Changing a nanobody against sirohydrochlorin cobaltochelatase

The target, sirohydrochlorin cobaltochelatase from Pseudomonadota: MTHDRAVVLFGHGARDPAWAQPMERVRDTLRALAPELGVELAFLEFLAPTLDEAIDALVAHGARRIVIVPMFIARGGHLKNDLPKLVAAACERHPGCEIVQVLAVGEAEPVVAAMASYARQCAMEGDG

The starting nanobody: QVQLVESGGGPVEAGGSLRLSCAASGRTSDYHAMAWFRQAPGKEREFLSVLNLVADTTSIADSVKGRFTMSRDPAKITVYLQMNGLKPEDTAVYYCAAARAWSYRSVNLPGFYDDWGQGTQVTVSS

Predicted complex (target, then binder):
Amino acid sequence: MTHDRAVVLFGHGARDPAWAQPMERVRDTLRALAPELGVELAFLEFLAPTLDEAIDALVAHGARRIVIVPMFIARGGHLKNDLPKLVAAACERHPGCEIVQVLAVGEAEPVVAAMASYARQCAMEGDG
Amino acid sequence: QVQLVESGGGPVEAGGSLRLSCAASGRTSDYHAMAWFRQAPGKEREFLSVLNLVADTTSIADSVKGRFTMSRDPAKITVYLQMNGLKPEDTAVYYCAAARAWSYRSVNLPGFYDDWGQGTQVTVSS
């Protein structure tokens, strides 16, 4: 299936593939909410695909706009130093595609609010 | 509710210098880009410079390269535009803008930015 617009959910990765299960749940939820979007995972290390592989594949399948959503709590060294370089290089390889890097999910206000609400619920209710 | 407030504008003689400031107040940790634009009377907004707040890098438009320099306060979300060698054609309203995303293709476009300051007037007399 071809998608004009796409989202890459970008995470660090880990040797254990189960590390990606929360991201897979986000991917599946987003695909259900917006079937018109291409939604793919990508990883910095250990798991396939890499960010470059995911972007190249999406462009090959028709993407003209890709939003990269870093699945990180905060801006760490990887988001400060590595990701911008990868995005810049991808932009050069794909002049017909706009590639946009957005905030890490932990910095997005709706996510901060949800995490705080969850933590409060756990601390105050005890049982669920 | 972030507010962007420019300051430091005003009248200046040709050849002079000004330093513009843009202070962002409120929740500022979610900005990825801060930029300076200007708009002369009857003209479209012109991109001048942008700071990538994540990578801590700057880019300057060719039209002002060598005369204008963008910088930031490392402790706060405050950005500066140092303007040297001012000319009458630099007369414009100068705007600070900020965005929560980064796109190498789009950061020079006014439509990319989420928040704008009110602008500060710079008037360069001959």

The site takes in a helical stretch of the target from L79 to C91, a strand from E98 to Q101, loop residues including R75, P95, V102 and L103, and the helical E107 and E109. The nanobody meets it with all three binding loops, CDR1, CDR2 and CDR3. Numbering is sequential along each chain rather than by an antibody scheme, and residues belong to the binder unless assigned to the target. All structures here are computer models, and all effects on binding are predicted from them, not measured. Each step alters the running best, initially the starting nanobody, and is compared with it.

Step 1. R27 in CDR1 forms a salt bridge with the target's E109, while R105 in CDR3 rests against target P95 and hydrogen-bonds to its backbone. What follows from R27K with R105Y? Prediction: The design ranks far worse, and the model cannot place it reliably. Lysine keeps a positive charge and tyrosine does not, but either change could be responsible.

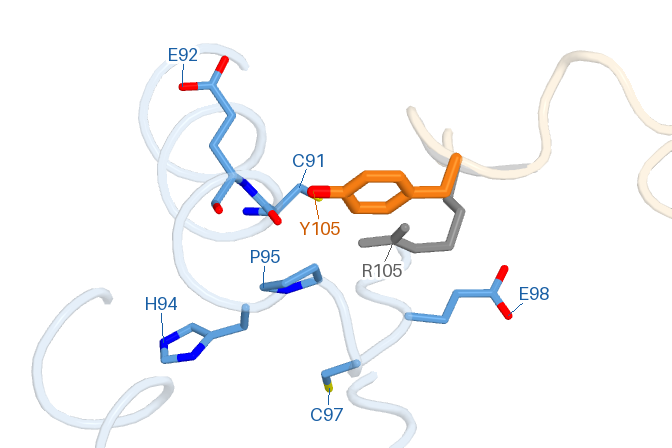
R105Y overlaid on the earlier design's pose near target C91, P95 and E98, with the old side chain gray, the new one orange and target residues blue. Throughout, dashed lines are the polar contacts of just the one model drawn; the discussion ignores those that don't recur across predictions.

Step 2. Y31 in CDR1 hydrogen-bonds through its backbone to target R75, and S106 in CDR3 hydrogen-bonds to target E98. How do Y31R and S106L fare together? Prediction: The modelled interaction gets much weaker, with no dependable pose. Arginine may be repelled by target R75, and leucine lacks serine's hydroxyl; the two effects cannot be separated.

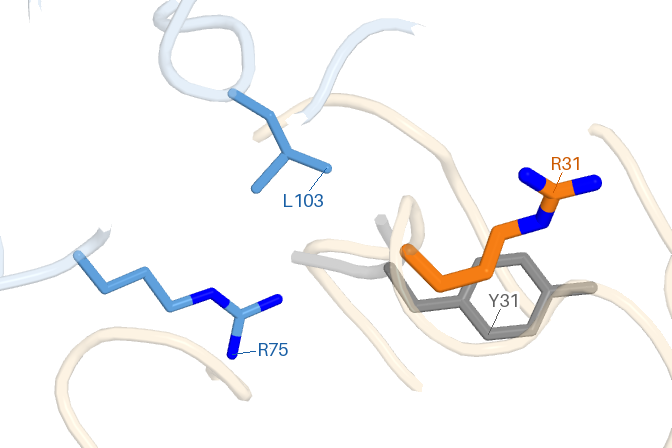
Y31R beside target R75 and L103.

Step 3. V54 in CDR2 lies against target R75. What does the longer, polar side chain of V54Q do here? Prediction: It ranks far worse, and no convincing binding arrangement emerges. The spot may favor a compact, nonpolar group against the arginine's hydrocarbon stem.

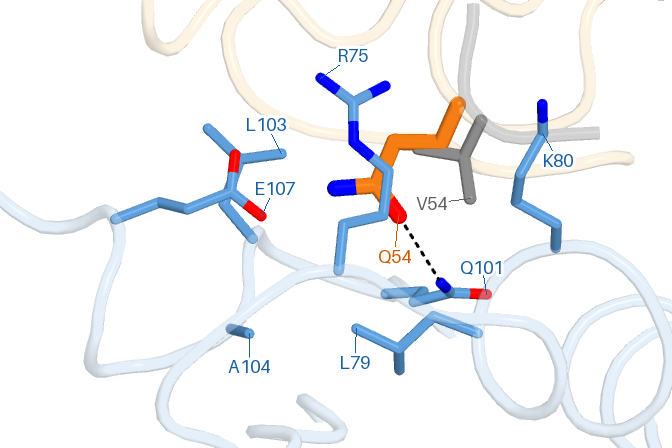
V54Q among target R75, L79, K80 and L103.

Step 4. S29 in CDR1 only grazes target R75 and E107. Does S29N make a difference? Prediction: The ranking is essentially unchanged, and serine stays. Asparagine skims the same two residues, so this position probably has room for either small polar group.

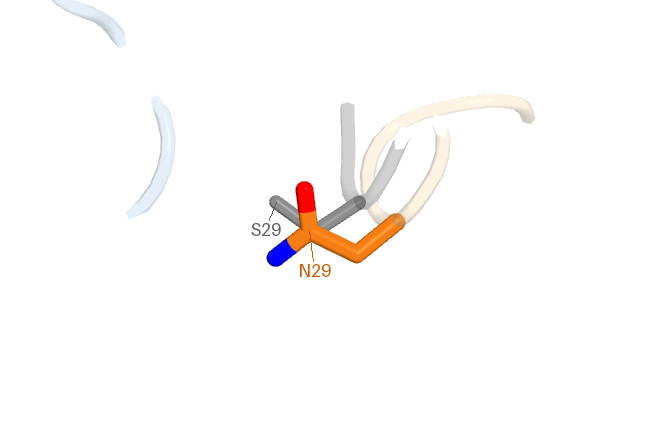
S29N, with no target residue near enough to be drawn.

Step 5. What if V54, resting on target R75, loses its side chain through V54G? Prediction: The modelled interaction weakens sharply, and the pose becomes uncertain. Glycine offers no packing surface and can loosen a loop, which suggests that valine contributes real contact or helps shape CDR2.

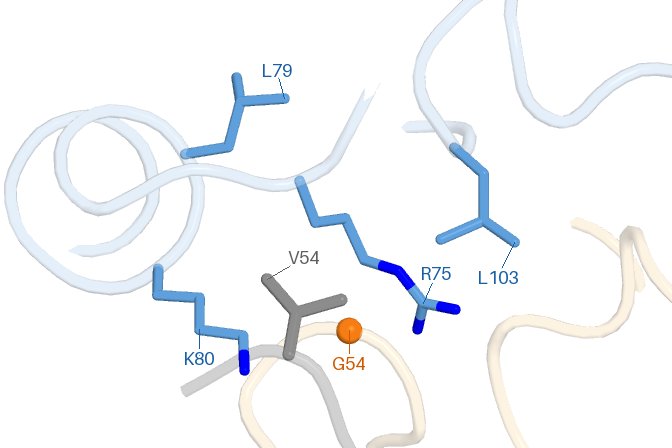
V54G near target R75, L79, K80 and L103.

Step 6. D30 in CDR1 touches target L103, while D56 in CDR2 has no steady partner. What comes of lengthening both acids with D30E and D56E? Prediction: The design ranks better and becomes the running best. E56 lies along target K80 and forms a salt bridge with it, whereas E30 sits near the like charge of target E109. H32 picks up target L103 as R100 leaves it, and V54 adds target L79. The longer reach to the lysine is a plausible explanation, though neither change is tested alone.

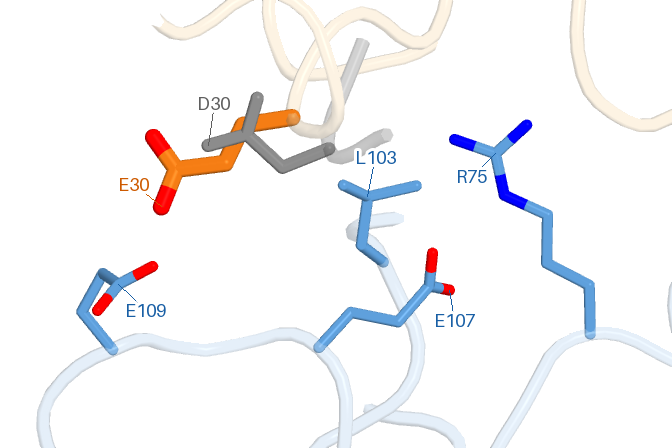
D30E near target R75, L103, E107 and E109.

Step 7. V54 now contacts both R75 and L79 of the target. How does an acid do beside that arginine, in V54E? Prediction: The modelled interaction gets weaker. E54 keeps both contacts and makes a salt bridge with target R75, but Y31 loses its backbone hydrogen bond to that residue. The new ion pair may not repay the cost of putting a charge against a leucine.

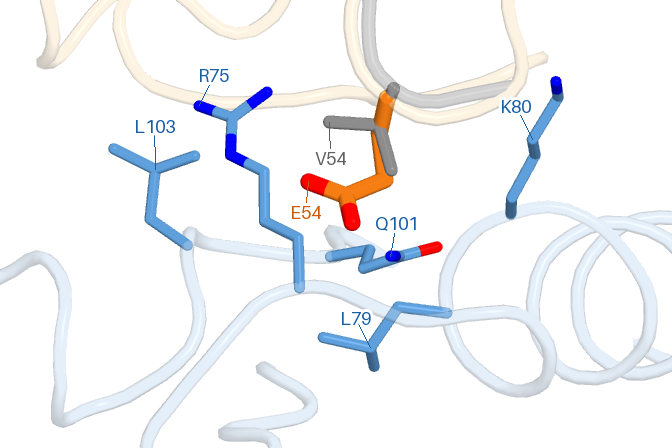
V54E among target R75, L79, K80 and L103.

Step 8. H32 in CDR1 sits against target Q101 and L103, and N108 in CDR3 makes no lasting contact. What is the effect of H32F with N108P? Prediction: The modelled interaction gets stronger, and both changes join the running best. F32 spans target Q101, V102 and L103, although Y31's backbone bond to target R75 is lost. A nonpolar ring plausibly suits this largely greasy patch. P108 stays off the target but could stiffen CDR3, so the credit remains unassigned.

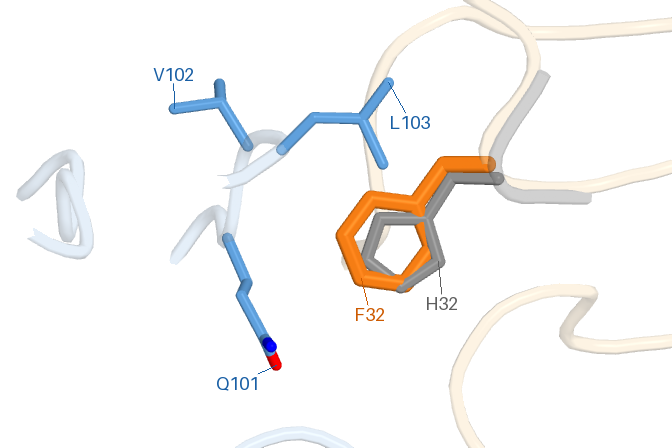
H32F against target Q101, V102 and L103.

Step 9. F32 covers target Q101 to L103, while Y104 in CDR3 lies on target V87, A88 and C91 and hydrogen-bonds to the backbone of target P84. What happens with F32D and Y104R? Prediction: This pair ranks far worse and yields no trustworthy pose. Each change puts a charge on a mostly nonpolar surface, and either or both may be costly.

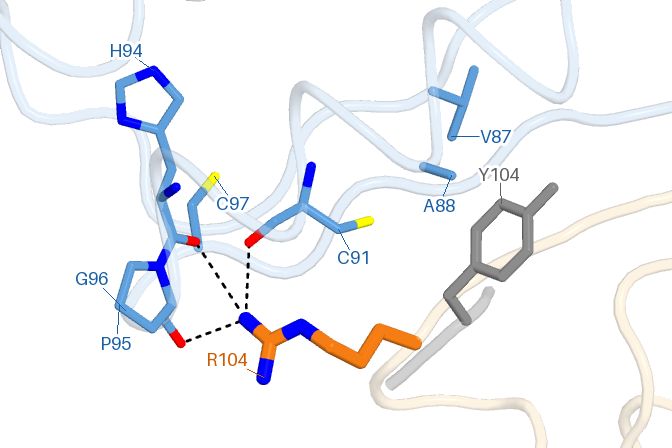
Y104R near target V87, A88, C91 and P95.

Step 10. S106 hydrogen-bonds to target E98. What does a ring do in its place, in S106F? Prediction: The modelled interaction becomes much weaker. F106 leans on target E98 but cannot hydrogen-bond to it. R105 shifts its backbone partner from target C91 to P95, and E30 gains a bond to the backbone of target E109. As leucine hinted in step 2, the carboxylate seems to prefer a small hydrogen-bond donor to a greasy neighbor.

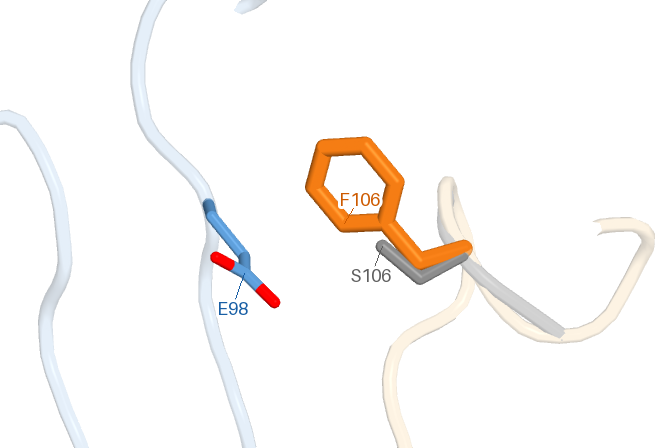
S106F beside target E98.

Step 11. Y104 bonds to the backbone of target P84 and covers target V87, A88 and C91. How does Y104K rank? Prediction: It ranks worse. K104 finds no stable contact, and A55 in CDR2 comes away from target P84. A long, positively charged side chain appears poorly matched to this uncharged helix face.

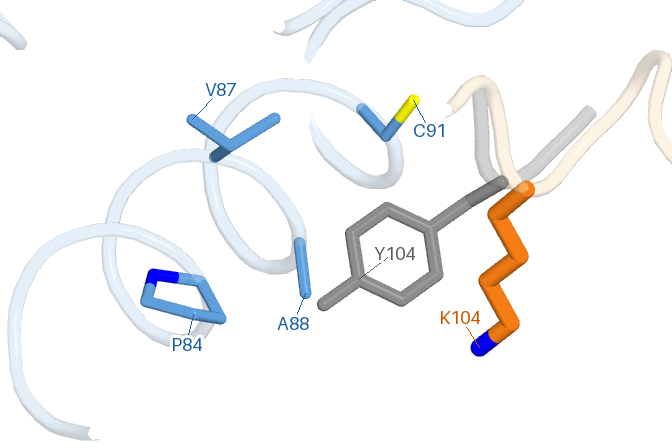
Y104K near target P84, V87, A88 and C91.

Step 12. W102 in CDR3 pairs backbone to backbone with target Q101, and R105 touches target P95 and bonds to the backbone of target C91. Where do W102Y and R105D lead? Prediction: The design ranks far worse. Y102 preserves the backbone pairing and Y31 regains its bond to target R75, but D105 only brushes target C97 and E98. Swapping a long hydrogen-bond donor for a short acid near a glutamate is the likelier cause, though losing tryptophan may also matter.

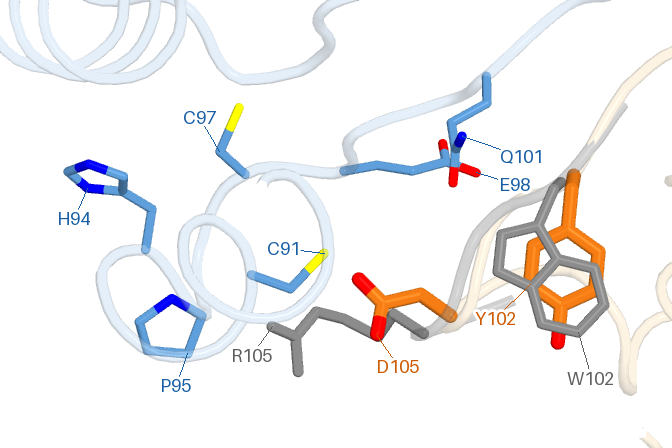
R105D and W102Y with target C91, P95, E98 and Q101.

Step 13. V54 rests on target R75 and L79. What about a larger nonpolar side chain, V54F? Prediction: The modelled interaction gets much weaker, even though F54 keeps both partners and adds target K80 and P84. The contacts do not explain the drop. Perhaps the ring fits less comfortably than valine; touching more residues need not mean fitting better.

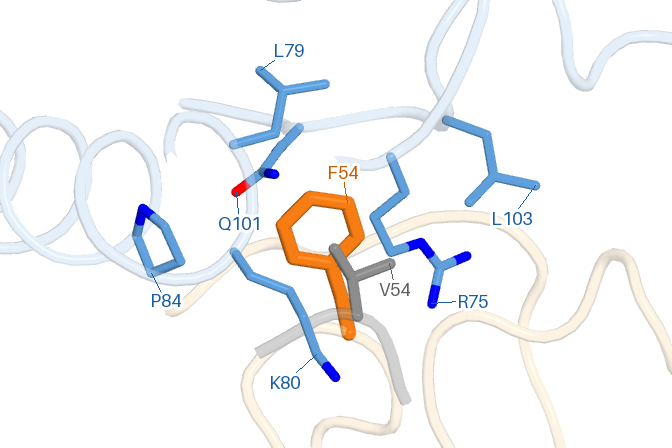
V54F among target R75, L79, K80 and P84.

Step 14. A101 in CDR3 lightly touches target V100 to V102, while R105 engages target C91 and P95. How do two histidines, A101H and R105H, compare? Prediction: They rank worse. H101 settles against target V100 and E30 bonds to the backbone of target E109, but H105 has no steady contact. Histidine may lack arginine's reach to the target backbone, although A101H could share the blame.

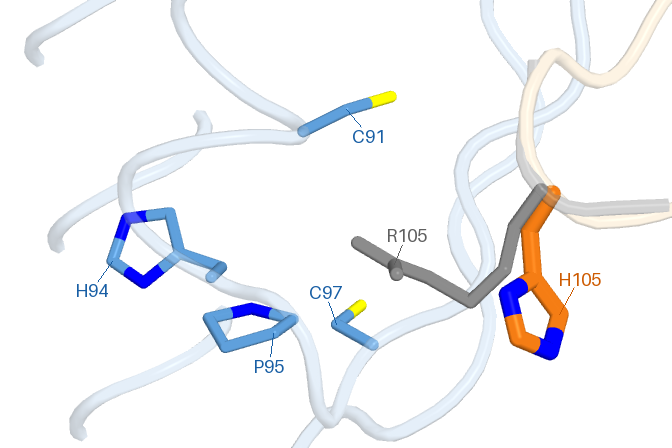
R105H near target C91, H94, P95 and C97.

Step 15. L53 in CDR2 hydrogen-bonds through its backbone to target R75, and Y104 lies along the target helix from P84 to C91. What do L53R and Y104N bring? Prediction: The design ranks about the same, and the running best stands. R53 retains the backbone bond while placing a like charge near target R75, and N104 just skims target A88 and C91. The contacts give no clear reason for the tie. Lost tyrosine packing may therefore not be the whole story in step 11, unless R53 somehow compensates here.

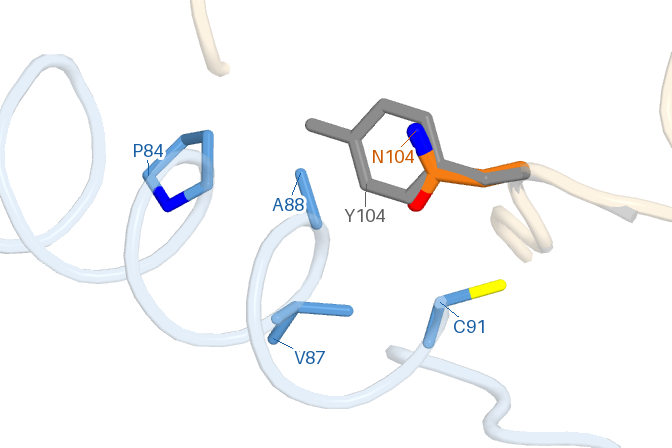
Y104N near target P84, V87, A88 and C91.

Step 16. In the running best, Y31 makes only glancing contact with target R75 and L103. What does Y31I do? Prediction: The modelled interaction gets stronger, and this becomes the running best. I31 has the backbone hydrogen bond to target R75 that lapsed in step 8. Since the main chain makes that bond, the branched side chain probably helps indirectly, by positioning CDR1.

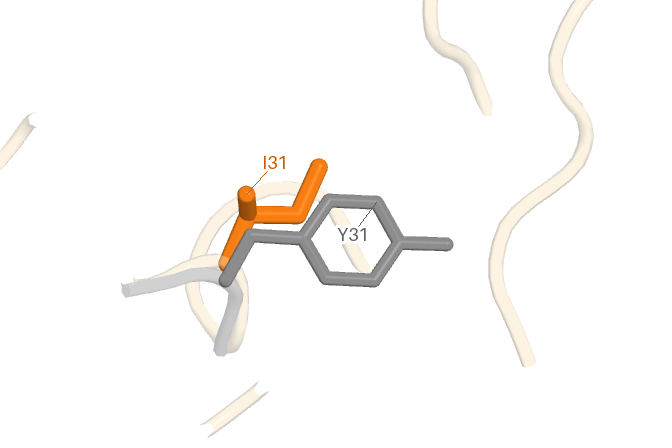
Y31I, with no target residue close enough to be shown.

Step 17. S29 skirts target R75, L103, E107 and E109, while F32 lies across target Q101, V102 and L103. What results from S29G and F32V? Prediction: The design ranks far worse. V32 retains only target L103, which E30 now also contacts, and G29 just grazes target R75 and L103. Valine is probably too small to cover the patch, though glycine may also loosen the loop.

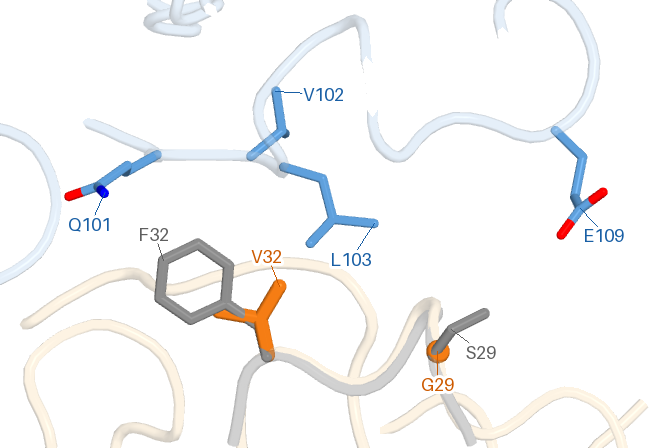
F32V and S29G with target Q101, V102, L103 and E109.

Step 18. V54 sits on target R75 and L79, and S106 bonds to target E98. How does V54Y fare with S106D? Prediction: The modelled interaction is much weaker. Y54 adds contact with target L103 and hydrogen bonds to target E107 and the backbone of target A104. Meanwhile S29 gains a backbone bond to target R75 as L53 loses one, and E30 touches target L103. D106 faces the like charge of target E98, which also loses its bond from S103. Both charge repulsion and the bulky ring are plausible causes.

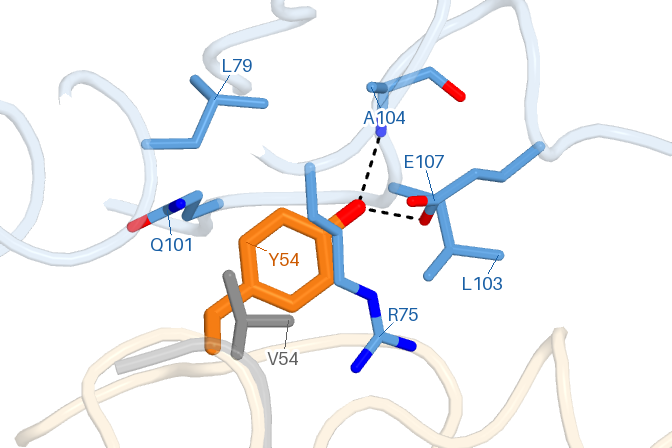
V54Y among target R75, L79, L103, A104 and E107.

The best design overall is the one from step 16, carrying D30E, Y31I, H32F, D56E and N108P. It ranks far better than the start, and its interface is predicted with confidence.

Its sequence: QVQLVESGGGPVEAGGSLRLSCAASGRTSEIFAMAWFRQAPGKEREFLSVLNLVAETTSIADSVKGRFTMSRDPAKITVYLQMNGLKPEDTAVYYCAAARAWSYRSVPLPGFYDDWGQGTQVTVSS

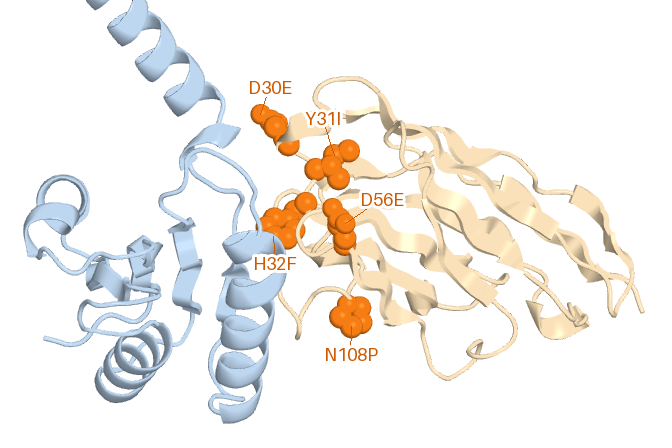
The final complex, with the target pale blue, the binder pale orange and the side chains that differ from the start as orange spheres.

What does this target want from a binder? Around target R75 and L79, the predictions favor compact, branched side chains: valine at 54, which outranks every replacement tried, and isoleucine at 31, with the backbones of 31 and 53 bonding to the arginine. They favor phenylalanine at 32 over target Q101 to L103 and glutamate at 56 reaching target K80, although each arrives with a second change.

In CDR3, the favored arrangement pairs the W102 backbone with target Q101 and offers target E98 small hydroxyls from S103 and S106. R105 reaches the backbones of target C91 and C97; every design replacing it ranks worse, though always with another change present. Y104 covers the target helix, but the tie with asparagine leaves its importance uncertain.

The predictions discourage rings, glycine or long polar groups at 54, greasy or acidic side chains at 106, positive charge at 104, and probably small or charged residues at 32. Here an added salt bridge or a wider spread of contacts is no guarantee of stronger predicted binding.